The starting design is a 65-residue minibinder that lays two helices against a DUF669 domain-containing protein from Lactobacillus.

Target sequence: MEEVFNDGIYECIVVATTVEKYKVTSKVTIILQIRDDITATELKNTNKIYAGYRLKLEYWQKKISHTFNINNFQYLCYACGLPEGVEINGINGLNDWLIGRQIRVMQHAEYSDYFGMRVNNIAPWKVYPTKYPNTELMKKYRTSLGLETS

Starting binder sequence: LKEKREKFDELNEKYAKVYLEEGGSEKSKELEKKVKKAYFILIRMMEGEHTEDDEKFLDKVFKEL

Predicted structure:
């Protein structure tokens, strides 16, 4: 049973993407880690309490073919600070671009009929560019994974 | 399309500020409905599948900013 975090604004870093295929849809999940490098009053009930823990951002694709559709991720890419017009080749390309990027999200727990309880939830429109950019942290993380060149 | 995305960002930031100040107030819930609808309209626009009513909705909402 997953712990339900306080509602509010979280400053996060993207640490993984995953894909799960279902009969008529597929789910792309963006795994976010709650940052521990920010001391701010607005984050006292979120980042300060839950630093190092993870949140999920889920995107459901309707196509039976399970074909990657970048349009569903355009706003996510903007919120993560990607330049306009970058070419993203499939889910692996998305993963390579997003890992280590910083993003601000609004978490609001909602009742899940499937689980019969309140669960953590981040709606796709509740993502924002970070208010606390840290280029050194991002570059260090991505370099450790071999994603930064030059 | 870039201009519409920038207006959406302004709307969504307004929603976020109201939510942080008032929580799940009626004002916050009303703004979220507009943000949600606008978000999915923008997705349809990127796919070339939006309607004239979609454009009218965005024009109205963005004009109110």
């Amino acid at each position: 049973m997953e712990e339900v975090f306080n509602d509010g604004i979280y400053e996060c870093i993207v640490v993984a993407t995953t894909v799960e295929k279902y009969k008529v849809t597929s789910k792309v999940t963006i795994i976010l880690q709650i940052r521990d490098d920010i001391t701010a009053t607005e984050l006292k009930n979120t980042n300060k309490i839950y630093a190092g823990y993870r949140l999920k951002l889920e995107y459901w694709q309707k196509k039976i073919s399970h074909t990657f559709n970048i349009n569903n991720f355009q706003y996510l890419c903007y919120a993560c600070g990607l330049p306009e017009g970058v070419e993203i080749n499939g889910i692996n390309g998305l993963n390579d671009w997003l890992i280590g990027r910083q993003i601000r999200v609004m978490q609001h727990a909602e009742y899940s009929d499937y689980f019969g309880m309140r669960v953590n939830n981040i709606a796709p429109w509740k993502v924002y560019p970070t208010k606390y950019p840290n280029t050194e942290l991002m570059k260090k993380y991505r370099t450790s994974l071999g994603l930064e060149t030059s | 399309l870039k201009e519409k995305r920038e207006k959406f960002d302004e709307l969504n930031e307004k929603y976020a500020k109201v939510y942080l100040e008032e929580g799940g107030s009626e004002k916050s819930k009303e703004l979220e409905k507009k943000v949600k609808k606008a978000y999915f309209i923008l997705i349809r626009m990127m796919e070339g599948e939006h309607t004239e009513d979609d454009e009218k909705f965005l024009d109205k909402v963005f004009k109110e900013l």

Every structure and every verdict on binding here comes from computation, not experiment. Numbered positions refer to the binder, and named residues are the target's unless marked otherwise. The binder's first helix runs past Y75 and Y78 toward Y128 and M106, while its second covers W125 and reaches N71.

The first mutant swaps N to M at position 12 and E to N at position 47. The original asparagine hydrogen-bonds to Y75, Y128 and the W125 backbone, and the glutamate to N69. This variant is predicted to be a weaker binder than the start. Methionine rests against M106, K126 and Y128, and the new asparagine bonds to N71. Methionine's inability to replace the polar links may explain the decline.

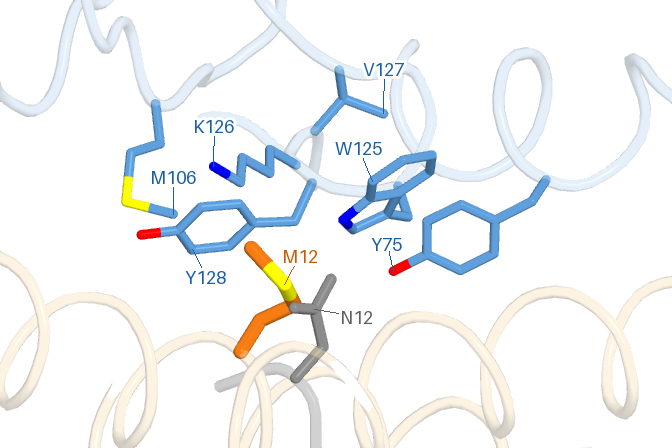
N to M at position 12, with the old side chain gray, the new one orange, and target residues including Y75, W125 and Y128 blue. Here and below, any dashes link polar atoms that lie close in one sampled model; some don't hold up in repeat predictions, and the text doesn't count them.

The next mutant swaps D to V at position 9, where aspartate hydrogen-bonds to Y75 and Y78, and I to Y at position 43, where isoleucine only grazes N71 and N72. Together they yield a far tighter predicted binder, which becomes the current lead. Valine keeps contact with Y78, and tyrosine lies against both asparagines. The larger ring may fill a gap, and valine may avoid burying a charge, but neither swap is isolated.

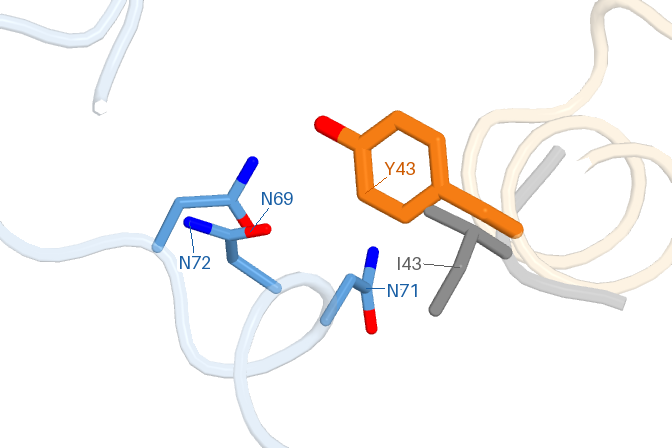
I to Y at position 43, beside the target's N69, N71 and N72.

R to F at position 5 replaces an arginine that now scarcely reaches Q74 and E84. Predicted affinity comes out ahead, and the swap joins the current lead. Phenylalanine settles against Y75 and Y78, whose rings probably suit an aromatic neighbour better than a flexible, charged one.

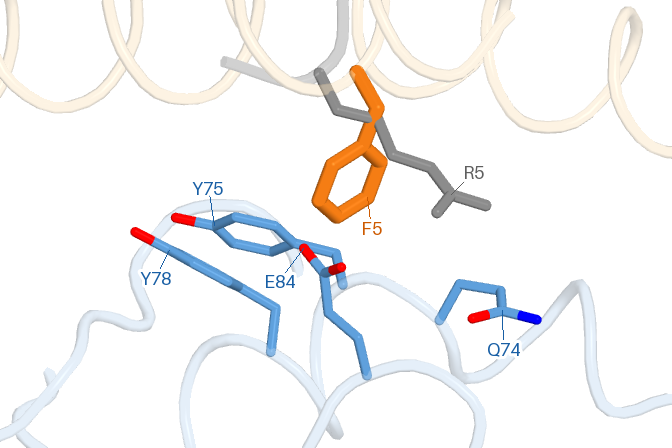
R to F at position 5, with the target's Q74, Y75, Y78 and E84.

K to N at position 2, which has no steady partner, accompanies F to Y at position 5, against Y75 and Y78. The mutant is modelled as a weaker binder than the current lead. Asparagine bonds to E84, and tyrosine touches Q74 as well as both rings, so the contacts do not explain the decline.

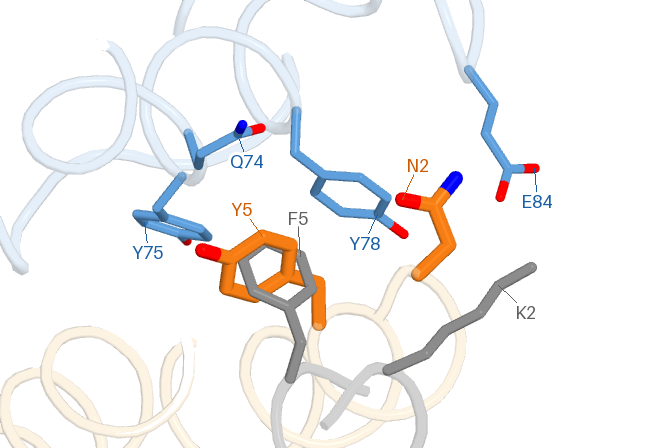
F to Y at position 5 and K to N at position 2, near Y75, Y78 and E84.

L to I at position 20 and F to W at position 40 alter the residues touching I9 and W125, respectively. They yield a binder predicted to be about equivalent to the current lead, and neither is kept. Both contacts persist, suggesting tolerance of similar hydrophobic side chains.

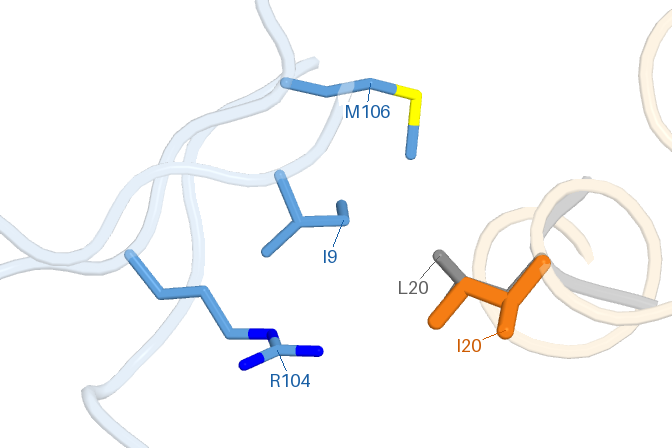
L to I at position 20, with the target's I9, R104 and M106.

L to E at position 20, beside I9, is paired with Y to N at position 39, whose ring spans Y75, P124 and W125. Computed affinity comes out far behind. Glutamate forms salt bridges with R104 and K131 but approaches the like-charged E42; asparagine bonds to Y75 but loses P124. Either charge repulsion or the missing ring could be responsible.

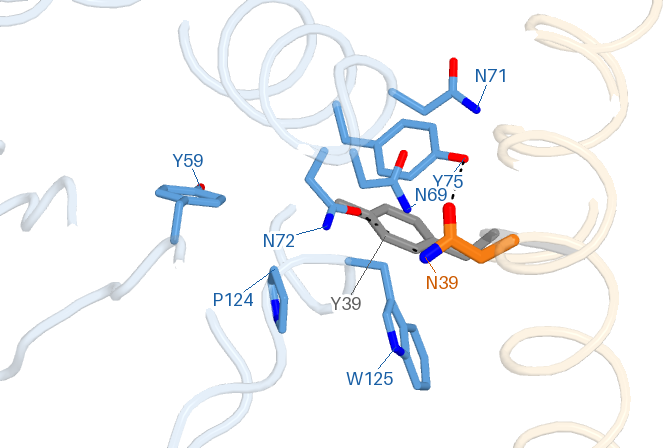
Y to N at position 39, among the target's Y75, P124 and W125.

Another mutant swaps Y to W at position 15, which leans on M106 and K126, and K to W at position 36, which lies along W125. It is predicted to be a far weaker binder than the current lead. No reliable bound arrangement emerges, so crowding by the bulky rings is only a conjecture.

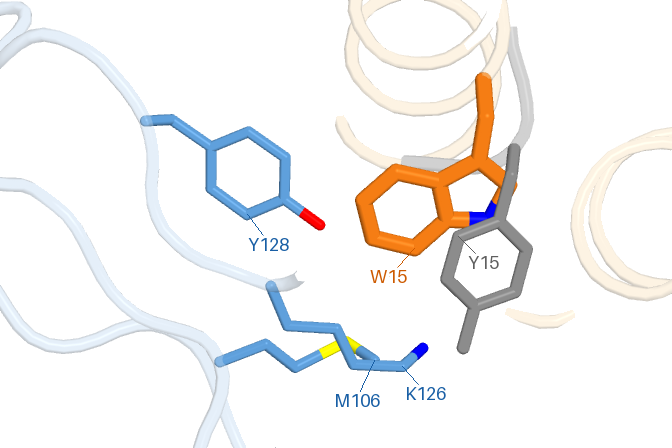
Y to W at position 15, near the target's M106, K126 and Y128.

E to N at position 47, now alone, replaces a glutamate bonded to N69 and N71. It yields roughly equivalent predicted binding and is not retained. Asparagine keeps the N69 bond, which may suffice. This points to position 12 as the likelier cause of the first mutant's decline, although the surrounding design has since changed.

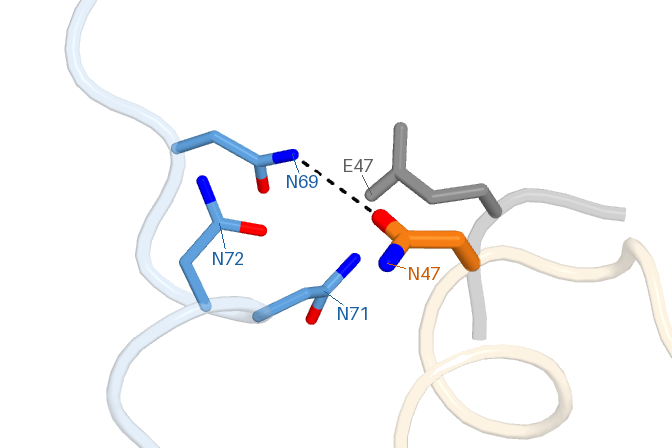
E to N at position 47, beside the target's N69, N71 and N72.

K to F at position 36 and Y to V at position 39 change two neighbours of W125, the tyrosine also meeting Y75 and P124. Expected affinity falls far behind the current lead. Both new residues touch W125, but valine reaches neither Y75 nor P124. Losing this tyrosine again coincides with a large drop, suggesting that its breadth matters, though it is not swapped alone.

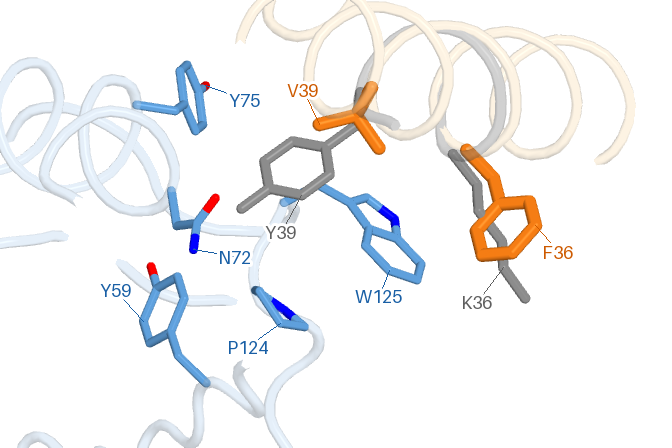
Y to V at position 39 and K to F at position 36, with Y75, P124 and W125.

F to A at position 5 trims the side chain lying against Y75 and Y78 to a methyl group. This variant is a far weaker predicted binder. Alanine only brushes Q74 and Y75, supporting the inference that the ring supplies important packing.

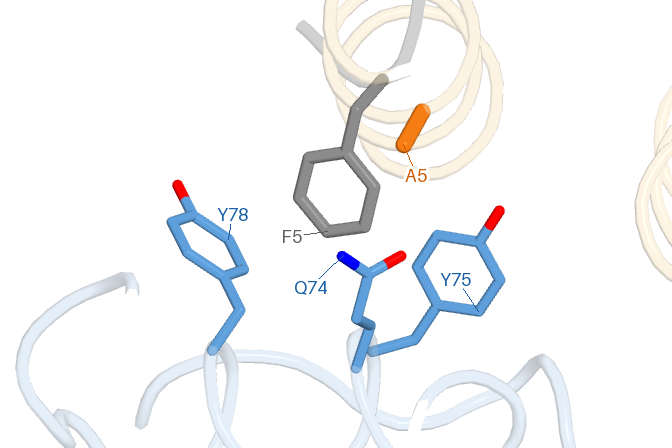
F to A at position 5, facing the target's Q74, Y75 and Y78.

F to V at position 5, on the same tyrosine pair, comes with E to H at position 47, which bonds to N69 and N71. The swaps yield a much looser modelled binder. Valine hardly reaches Q74, and histidine turns to N72. Given the alanine result, the absent phenyl ring is the likelier cause.

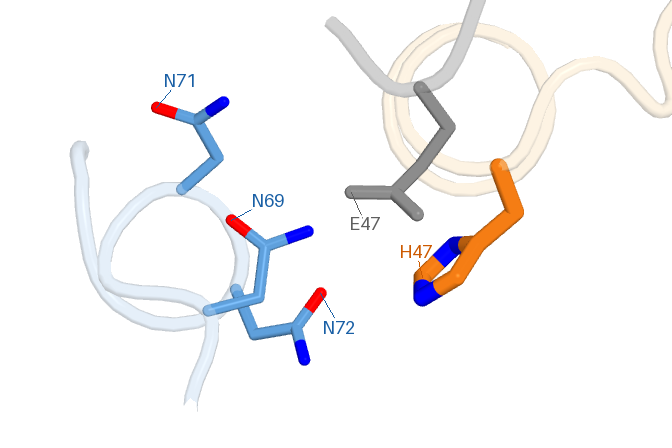
E to H at position 47, with the target's N69, N71 and N72.

Y to K at position 15 replaces the ring against M106 and K126, while F to H at position 40 replaces one against W125. Predicted affinity comes out far behind, and the binder cannot be placed with confidence. Lysine might be repelled by K126, but there are no dependable contacts to confirm this.

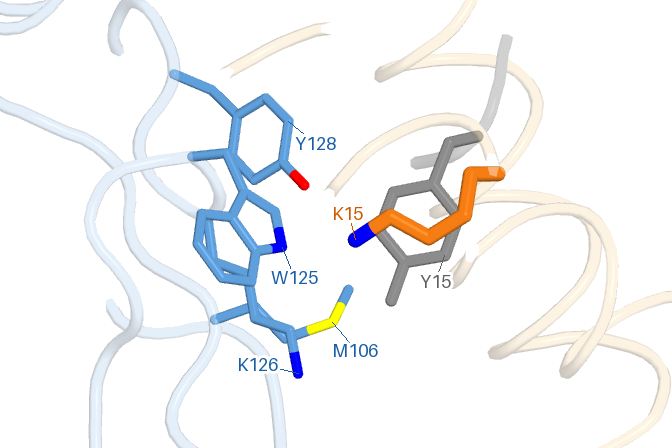
Y to K at position 15, near the target's M106, W125, K126 and Y128.

G to E at position 24 changes a loop residue with no steady contact, and K to I at position 36 changes the lysine along W125. The mutant is predicted to be a stronger binder and becomes the current lead. Glutamate just skims H108, while isoleucine sits on W125; elsewhere, binder V9 gains contact with Y75 and P129. A compact nonpolar side chain plausibly suits the tryptophan, but either swap could contribute.

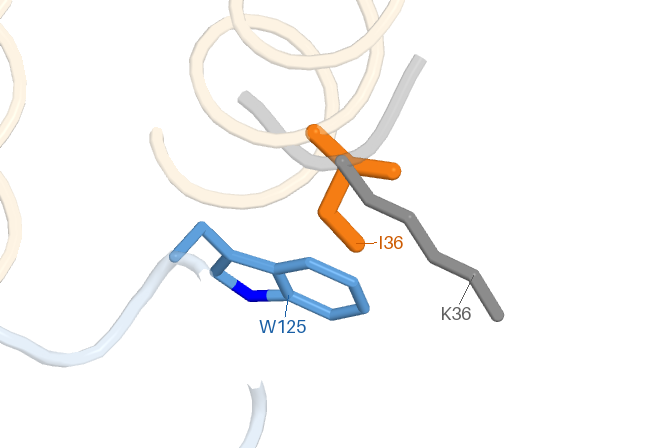
K to I at position 36, beside the target's W125.

F to M at position 40 exchanges a ring on W125 for a flexible chain. It yields a binder computed to be about level with the current lead, which stays unchanged. Methionine makes only glancing contact with W125, so this packing appears to contribute little.

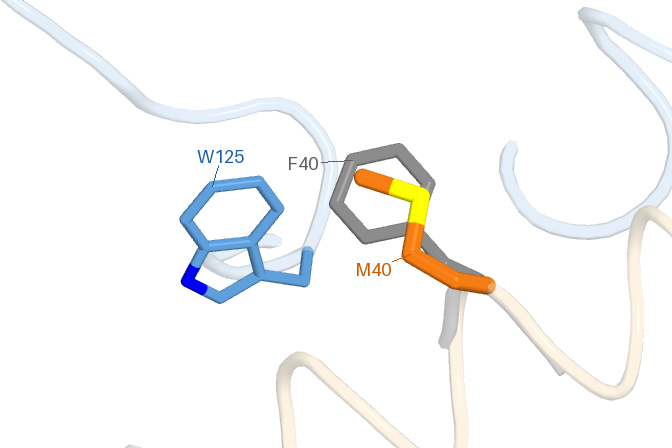
F to M at position 40, beside the target's W125.

E to L at position 6, at the fringe of Y78, is combined with N to Y at position 12, which bonds to Y75, Y128 and the W125 backbone. Modelled affinity comes out far behind, with no trustworthy placement of the binder. Tyrosine may be too large for the asparagine's polar niche, consistent with the methionine mutant.

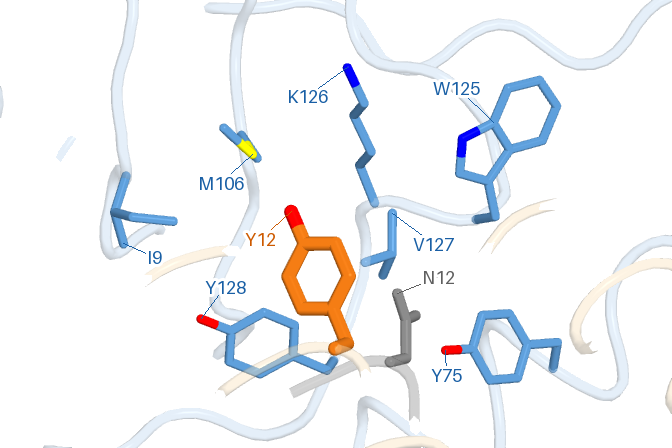
N to Y at position 12, among the target's Y75, W125 and Y128.

V to Q at position 35 replaces another side chain resting on W125. This variant is predicted to be a weaker binder than the current lead. Glutamine still touches W125, but binder N12 rearranges its hydrogen bonds and binder L20 leaves I9. The longer, polar chain may shift how the first helix sits.

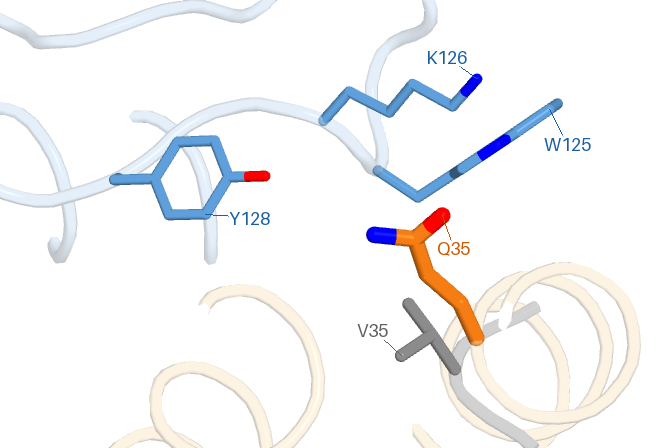
V to Q at position 35, near the target's W125, K126 and Y128.

The best design overall carries R to F at position 5, D to V at position 9, G to E at position 24, K to I at position 36 and I to Y at position 43. Its interface is confidently modelled, and its predicted binding is far stronger than that of the start.

Final binder sequence: LKEKFEKFVELNEKYAKVYLEEGESEKSKELEKKVIKAYFILYRMMEGEHTEDDEKFLDKVFKEL

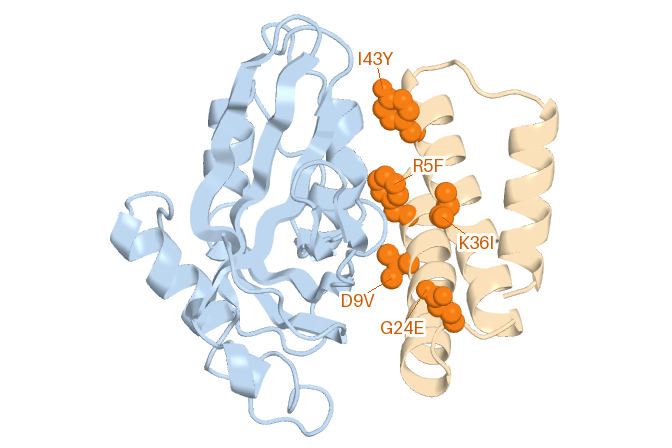
The whole final complex, with the target pale blue, the binder pale orange, and side chains that differ from the start as orange spheres.

The predictions favor a binder that covers the target's aromatic residues. Y75 and Y78 are best served by phenylalanine at position 5, the clearest single result, with valine alongside at position 9. Around W125, the favored set is valine at position 35, isoleucine at 36 and a broad tyrosine at 39. Tyrosine at position 15 meets M106 and K126, tyrosine at 43 reaches N71 and N72, and a small asparagine at 12 supplies the central hydrogen bonds, though most of these preferences rest on paired swaps. Positions 20, 40 and 47 tolerate modest changes. The predictions argue against small side chains at positions 5 and 39, bulky ones at 12, tryptophan or lysine at 15, and a long polar one at 35.